Fitting a minibinder to Theileria Rrp41

How can a small helical protein grip a surface that mixes oily side chains, charges and exposed backbone? It must cover the nonpolar patches while finding partners for the polar groups it buries. The target here is the putative exosome complex exonuclease Rrp41 of Theileria, possibly just one domain of it. All structures and binding effects below are computed, not observed.

Target sequence: MSRIDYISIEGLRIDGRRKDELRNTKIFFGSETSVDFLNYDGVSEILQGLNKLEVKGVKNVYGILEEKVDIQCEILLSTDKKVKNSPNERLIKDLAMAVKSTYQEMIISHCYKTSAISIFINIIEYDGSIKSTVLNAVGLALIDAGVSLKDIVSSSTVSYLDSTVLTDPNQMEINASTATLCIAFSSSNNNIIYMDYKSKIALEDFKSLFDSCLAGSRIFTEYVRQRLINYANKAVTLNLKIHSN

Starting binder, 94 residues: GEDIKEKLREAFEVAKKLEDDLSEEGFEELFPVLLAIFDELKGDEIDPSLTNEFFKIINPLIKLYDAFQSGDEDIEEAMEEFLEAFEEFMELVE

Structure prediction before any mutation:
Amino acid sequence: MSRIDYISIEGLRIDGRRKDELRNTKIFFGSETSVDFLNYDGVSEILQGLNKLEVKGVKNVYGILEEKVDIQCEILLSTDKKVKNSPNERLIKDLAMAVKSTYQEMIISHCYKTSAISIFINIIEYDGSIKSTVLNAVGLALIDAGVSLKDIVSSSTVSYLDSTVLTDPNQMEINASTATLCIAFSSSNNNIIYMDYKSKIALEDFKSLFDSCLAGSRIFTEYVRQRLINYANKAVTLNLKIHSN
Amino acid sequence: GEDIKEKLREAFEVAKKLEDDLSEEGFEELFPVLLAIFDELKGDEIDPSLTNEFFKIINPLIKLYDAFQSGDEDIEEAMEEFLEAFEEFMELVE
């Protein structure tokens, strides 16, 4: 019996990655982005494989007192063509709910009881694991906006395919998989903040999927920490030059 | 509604069996039951706060399982935290 071999004997995926390897990832903040941020408090841009998106955040004060922070999320899919009951409409709603659910838990709400936080997401391109990329990009934009968060949020997606757990799957791998798990973690304690899974079978292997998902998110967390350190160091260097004149 | 309450009670009985006799088979029984409950909470639920409260069960369960696999001395504390979190969630749903 022959089947499509998504994973070679050497353990390589069709795109040349090993099973636990993230796609090439680049993140940008504020002035590093190509985004016009007039009228916004913070901006992020992320590239993860073919996933490319921009996020803008703004704090609006309008005096509504709630136990939960008021998060307004608007998502634009640049490749979206208007089709009645399109799958893209359901994707956009699902992504917006994931953003709200995740960041309602992670924003320090007593700082924002009379405020709304508006989040604008422009998805330019995508190829699988887009929910994780969105959740990660939103966190970066909120950090850039100076929004108080309980912790760094890191999200990763894994798929179960050919008896192997694949990290950061592309759409082809997701379509061929029997299960796909997306989790957003609080990076300091590895707690689940948001979870979504799709499976045709019972998740007897949940722990192996979880462990791989956590490992992928920790790689992203470390990348973010290094980028934040480098960004802060550049700001200090520029400030020292100004004062030396 | 009432279906979720009954499924939670059944899941709690599985969790109590696990307390009495820690085993890999017990965890293999418990995880799928809890994930099925999670699917039902996610379905028509409008309020994401209930889902966030459910993670208060799953997070300590994962830590308990890790302690079990490693033979960690903190396993009794992890079990207490898990069962306490489970009972608190059941009270919230009631």
């Amino acid at each position: 019996m022959s089947r499509i071999d998504y994973i070679s004997i050497e353990g390589l995926r069709i795109d040349g990655r090993r099973k636990d390897e993230l796609r090439n990832t680049k993140i940008f903040f504020g002035s590093e982005t190509s985004v016009d941020f007039l009228n916004y408090d913070g901006v992020s841009e992320i590239l993860q494989g073919l996933n490319k998106l921009e996020v803008k955040g703004v704090k609006n004060v309008y005096g509504i007192l709630e136990e939960k922070v008021d998060i307004q999320c608007e998502i634009l899919l640049s490749t979206d063509k208007k089709v009645k009951n399109s799958p893209n409409e359901r994707l956009i709603k699902d992504l917006a709910m994931a953003v709200k659910s995740t960041y309602q838990e992670m924003i320090i709400s007593h700082c924002y009881k009379t405020s709304a936080i508006s989040i604008f997401i422009n998805i330019i391109e995508y190829d699988g694991s887009i929910k994780s990329t969105v959740l990660n990009a939103v966190g970066l934009a909120l950090i850039d906006a100076g929004v108080s968060l309980k912790d760094i949020v890191s999200s990763s997606t894994v798929s179960y395919l050919d008896s192997t757990v694949l990290t950061d799957p592309n759409q082809m791998e997701i379509n061929a998989s029997t299960a796909t798990l997306c989790i957003a973690f609080s990076s300091s304690n590895n707690n689940i903040i948001y979870m979504d899974y799709k499976s045709k079978i019972a998740l007897e292997d949940f722990k192996s999927l979880f462990d791989s998902c956590l490992a992928g998110s920790r790689i992203f967390t470390e990348y973010v920490r290094q980028r934040l350190i480098n960004y802060a160091n550049k700001a200090v260097t520029l400030n020292l030059k100004i004062h030396s004149n | 509604g009432e279906d979720i309450k009954e499924k939670l009670r059944e899941a709690f009985e599985v969790a109590k069996k696990l307390e009495d006799d820690l085993s890999e088979e017990g965890f293999e029984e418990l995880f799928p039951v809890l994930l099925a409950i999670f699917d039902e909470l996610k379905g028509d639920e409008i309020d994401p706060s209930l889902t966030n409260e459910f993670f208060k069960i799953i997070n300590p369960l994962i830590k308990l399982y890790d302690a079990f696999q490693s033979g960690d001395e903190d396993i009794e504390e992890a079990m207490e935290e898990f069962l306490e979190a489970f009972e608190e969630f059941m009270e919230l749903v009631e």

The binder's second and third helices lie against a stretch of target strand, loop and helix running from Asn191 to Asp211. Every replacement is made in the binder, on the best design so far, and judged against that design.

Ser49 grazes the target's Lys68, and Ile62 packs on its Phe210. Does changing serine 49 to glutamine and isoleucine 62 to glycine gain or lose affinity? The prediction is a large loss, with no reliable placement of the binder. Glycine probably leaves Phe210 uncovered and loosens the helix, though glutamine may contribute.

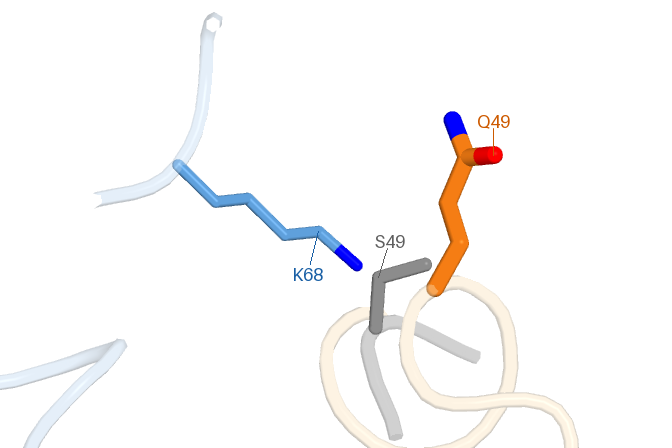
Serine 49 to glutamine, overlaid on the earlier pose near target Lys68, with the old side chain gray, the new one orange and target residues blue. Only one of the repeated predictions is pictured each time, with dashes for its possible hydrogen bonds; the text goes by what most predictions agree on, which may be fewer bonds.

Asp39 packs against and hydrogen-bonds to the target's Tyr197. Does aspartate 39 to methionine, with serine 49 to glutamate beside target Lys68, help or hurt? It is predicted to hurt. Met39 keeps the packing without the hydrogen bond, Glu49 rests on Lys68 without forming a salt bridge, and the binder's Phe31 leaves target Phe206. Either replacement could be responsible.

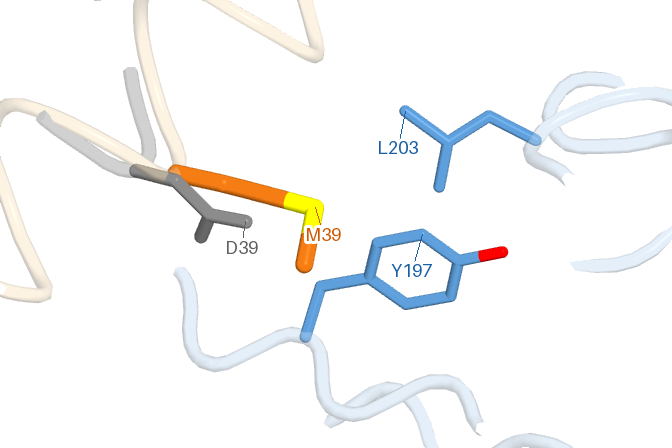
Aspartate 39 to methionine, with target Tyr197 and Leu203.

Asp66 forms a salt bridge with the target's Lys207 but also sits near its Asp211. Should aspartate 66 to lysine, with serine 49 to asparagine by target Lys68, bind worse? Yes, far worse in the prediction, and the binder finds no dependable position. Lysine might suit Asp211, but turning attraction to Lys207 into repulsion plausibly costs more.

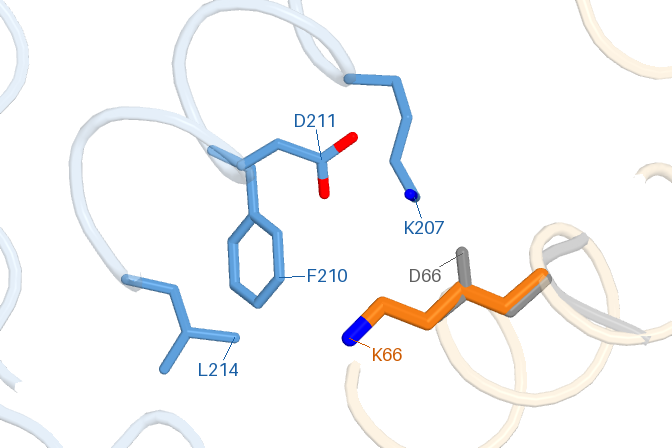
Aspartate 66 to lysine, overlaid on the earlier pose near target Lys207, Phe210 and Asp211.

Leu35 packs on target Phe206 and makes a backbone hydrogen bond to Tyr197. What happens to affinity with leucine 35 to asparagine, isoleucine 62 to methionine at target Phe210, and aspartate 66 to glycine at target Lys207? Computed affinity falls sharply, and the docking becomes uncertain. The variant puts an amide on an oily patch and deletes a salt bridge, so methionine cannot be judged separately.

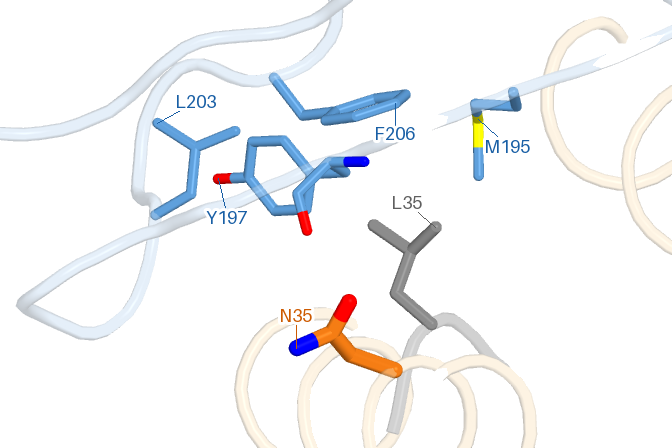
Leucine 35 to asparagine, with target Met195, Tyr197, Leu203 and Phe206.

Phe38 covers target Met195 and Tyr197, while Lys42 pairs with target Asp196. Do phenylalanine 38 to valine and lysine 42 to phenylalanine help or hurt? They hurt the prediction badly, leaving no trustworthy arrangement. Branched valine may fit this helix poorly, and phenylalanine offers Asp196 no polar partner.

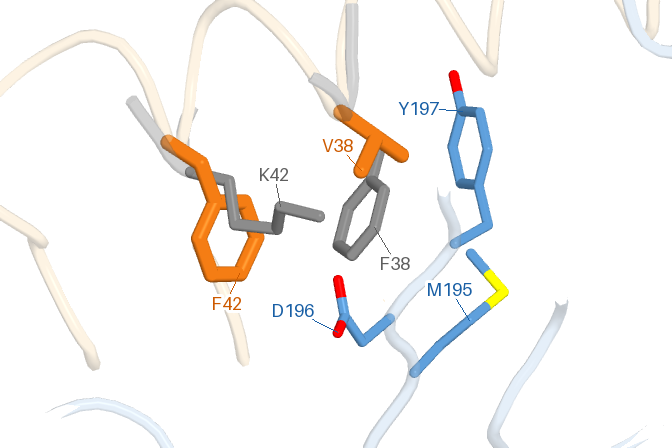
Phenylalanine 38 to valine and lysine 42 to phenylalanine, overlaid on the earlier pose near target Met195, Asp196 and Tyr197.

Phe31 and Leu35 both press on the target's Phe206. Should we expect weaker binding from phenylalanine 31 to tyrosine and leucine 35 to valine? Yes, much weaker, again without a convincing pose. Valine may fall short of the ring, and the added hydroxyl may also be unwelcome.

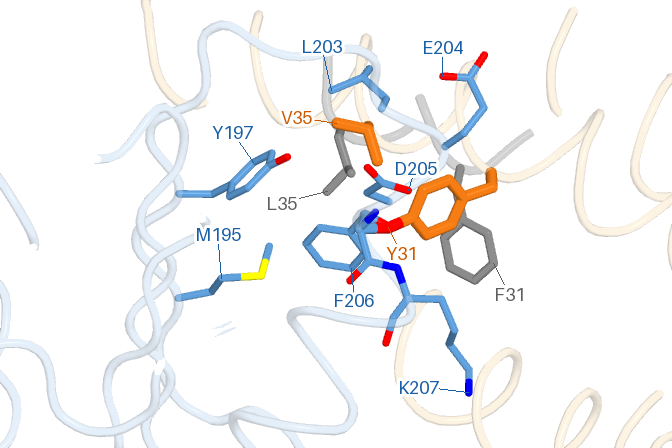
Phenylalanine 31 to tyrosine and leucine 35 to valine, with target Tyr197, Leu203 and Phe206.

Pro48 rests on target Ser101, and Asp39 bonds to target Tyr197. Is affinity gained or lost with proline 48 to histidine and aspartate 39 to methionine? It is predicted to rise, and both replacements are kept. His48 packs on target Met97, and Met39 on Tyr197. The binder's Asn52 gains a hydrogen bond to Ser101, while its Lys42 trades the Asp196 salt bridge for a hydrogen bond to Tyr194. Since Met39 also appeared in a weaker variant, histidine's longer reach is the likelier benefit.

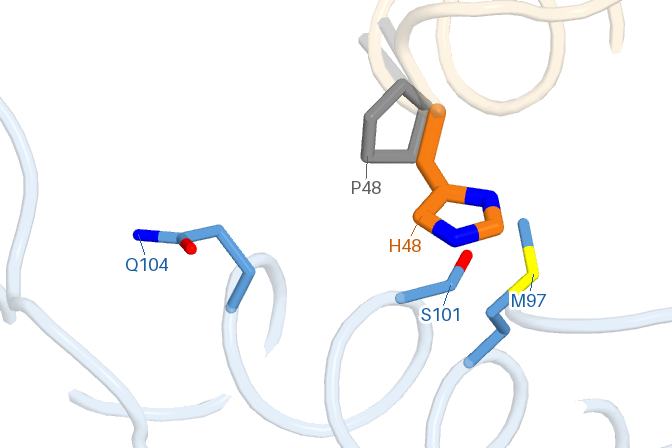
Proline 48 to histidine, with target Met97, Ser101 and Gln104.

Asn52 now bonds to target Ser101, Phe55 spans target Ile192 through Met195, and Tyr65 packs on target Lys207. Do asparagine 52 to alanine, phenylalanine 55 to leucine and tyrosine 65 to asparagine help or hurt? They hurt greatly in the model. Ala52 and Asn65 hardly reach their partners, and the binder's Lys63 loses its hydrogen bond to Asn191. Leu55 keeps every contact except Ile193, which points suspicion at the other two.

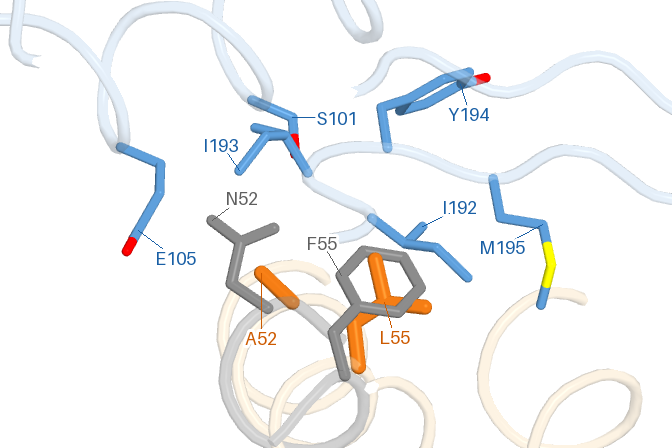
Phenylalanine 55 to leucine and asparagine 52 to alanine, with target Ser101 and Ile192 through Met195.

Phe38 and Phe55 share target Met195, and Asn59 hydrogen-bonds to the backbone of target Ile192. Should phenylalanine 38 to arginine, phenylalanine 55 to tyrosine and asparagine 59 to aspartate bind worse? Yes, the computed decline is steep, and no pose is credible. Burying two charges and a hydroxyl is probably costly, and aspartate cannot donate the hydrogen bond that asparagine does.

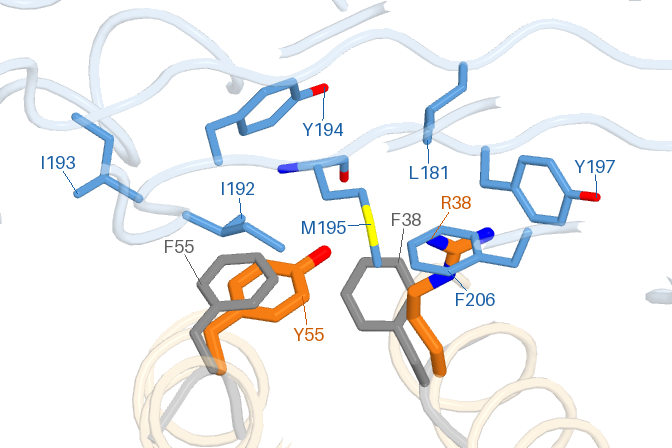
Phenylalanine 38 to arginine and phenylalanine 55 to tyrosine, overlaid on the earlier pose near target Ile192, Met195 and Tyr197.

With Asn52 on target Ser101 and Ile62 on target Phe210, how does affinity respond to asparagine 52 to arginine and isoleucine 62 to phenylalanine? Predicted affinity drops a long way. Phe62 adds contacts with target Ile192, Phe206 and Lys207, but Arg52 gives up the hydrogen bond and approaches the like-charged Lys68. Repulsion, crowding or both may outweigh the extra packing.

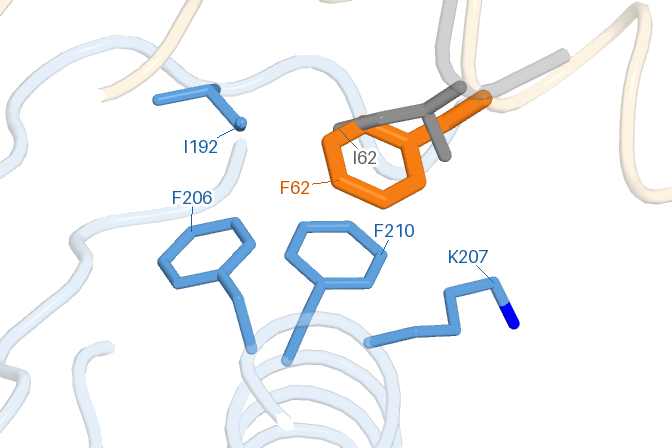
Isoleucine 62 to phenylalanine, with target Ile192, Phe206, Lys207 and Phe210.

Asp66 pairs with target Lys207, whereas Glu76, in the fourth helix, has no lasting target contact. Do aspartate 66 to asparagine and glutamate 76 to proline help or hurt? They are expected to hurt severely. Asn66 only brushes Lys207, and the binder's Lys63 lets go of Asn191. The lost salt bridge is one plausible cause, but Pro76, though still off the target, could distort its helix.

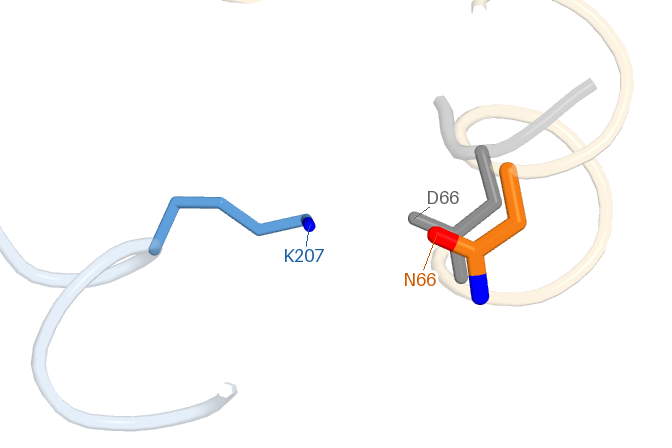
Aspartate 66 to asparagine, with target Lys207.

In this design Phe31 only skims target Phe206, and Tyr65 lies on target Lys207. Should phenylalanine 31 to tyrosine with tyrosine 65 to tryptophan bind worse? Yes, it is modelled as worse. Both new rings pack on those same partners, yet the binder's Asp66 loses its salt bridge, perhaps because tryptophan displaces Lys207.

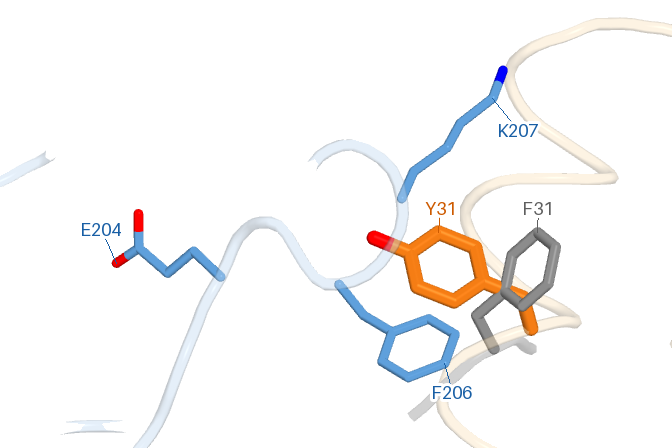
Phenylalanine 31 to tyrosine, with target Glu204, Phe206 and Lys207.

Glu28 has no regular partner, Phe38 touches target Met195, and Phe55 covers target Ile192 through Met195. Do glutamate 28 to lysine, phenylalanine 38 to asparagine and phenylalanine 55 to leucine gain or lose affinity? They gain predicted affinity, and all three carry forward. Lys28 reaches target Glu204, Asn38 and Leu55 preserve the old contacts, and the binder's Leu35 and Met39 pick up Tyr197 and Lys198 respectively. Better charge matching or closer seating could explain it. Leucine is evidently acceptable at position 55.

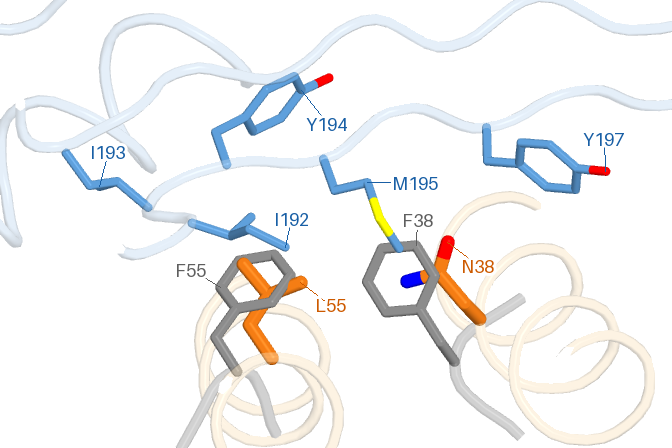
Phenylalanine 38 to asparagine and phenylalanine 55 to leucine, with target Ile192 through Met195 and Tyr197.

His48 here packs on target Met97 and Ser101 and bonds to the Met97 backbone, while Ile58 grazes target Ile192 and Met195. Do histidine 48 to tryptophan and isoleucine 58 to leucine help or hurt? Neither: predicted binding is about the same, and the variant is set aside. Trp48 shifts to Ser101 and Gln104, and Leu58 packs on Met195, apparently offsetting the contacts lost.

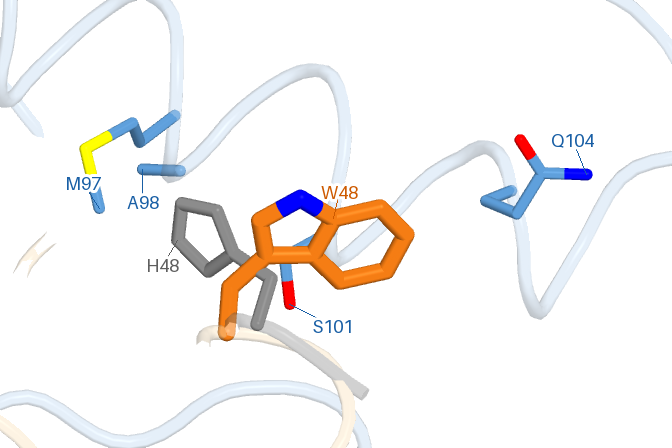
Histidine 48 to tryptophan, with target Met97, Ser101 and Gln104.

Asn38 touches target Met195. Lys42 now pairs with target Asp94, bonds to Tyr194 and packs on Asp196, but lies near the positive Lys131. Should asparagine 38 to tyrosine with lysine 42 to glutamine bind worse? No, it is predicted to bind better, and both are kept. Tyr38 and Gln42 hydrogen-bond to the target backbone at Met195 and Tyr197 respectively, and the binder's Met39 extends to Ser199. Satisfying that backbone and removing a repulsion probably repay the lost salt bridge.

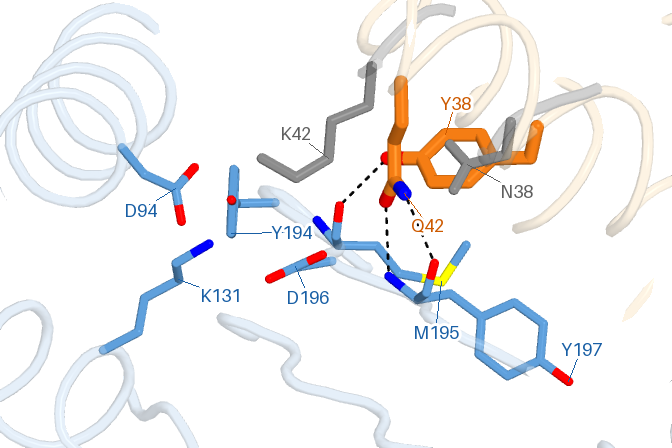
Asparagine 38 to tyrosine and lysine 42 to glutamine, with target Asp94, Lys131 and Tyr194 through Tyr197.

This last variant is the best overall, with a confidently modelled interface and far better predicted binding than the start. It carries Lys28, Tyr38, Met39, Gln42, His48 and Leu55, although Lys28 no longer holds a steady contact.

Final binder: GEDIKEKLREAFEVAKKLEDDLSEEGFKELFPVLLAIYMELQGDEIDHSLTNEFLKIINPLIKLYDAFQSGDEDIEEAMEEFLEAFEEFMELVE

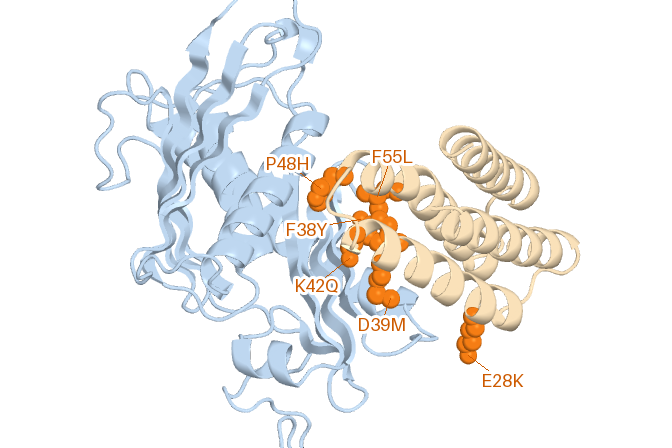
The final complex, with the target pale blue, the binder pale orange and side chains that differ from the start as orange spheres.

What, then, does this target want? The predictions favor nonpolar cover from binder Phe31 and Leu35 on target Phe206, Ile62 on Phe210, Leu55 on Ile192, Tyr194 and Met195, and Met39 along Tyr197 to Ser199. They favor neutral hydrogen-bonding side chains at binder positions 38, 42 and 59, facing the target's backbone. At the edges, they favor binder His48 on Met97, Asn52 on Ser101, Lys63 on Asn191, and Tyr65 with an acidic residue 66 on Lys207.

Because replacements always came in groups, the cautions are tentative. The predictions argue against shrinking binder residue 35, resizing residue 62, burying charge at 38 or 59, placing arginine at 52, disturbing the Lys207 salt bridge, or putting proline within a helix.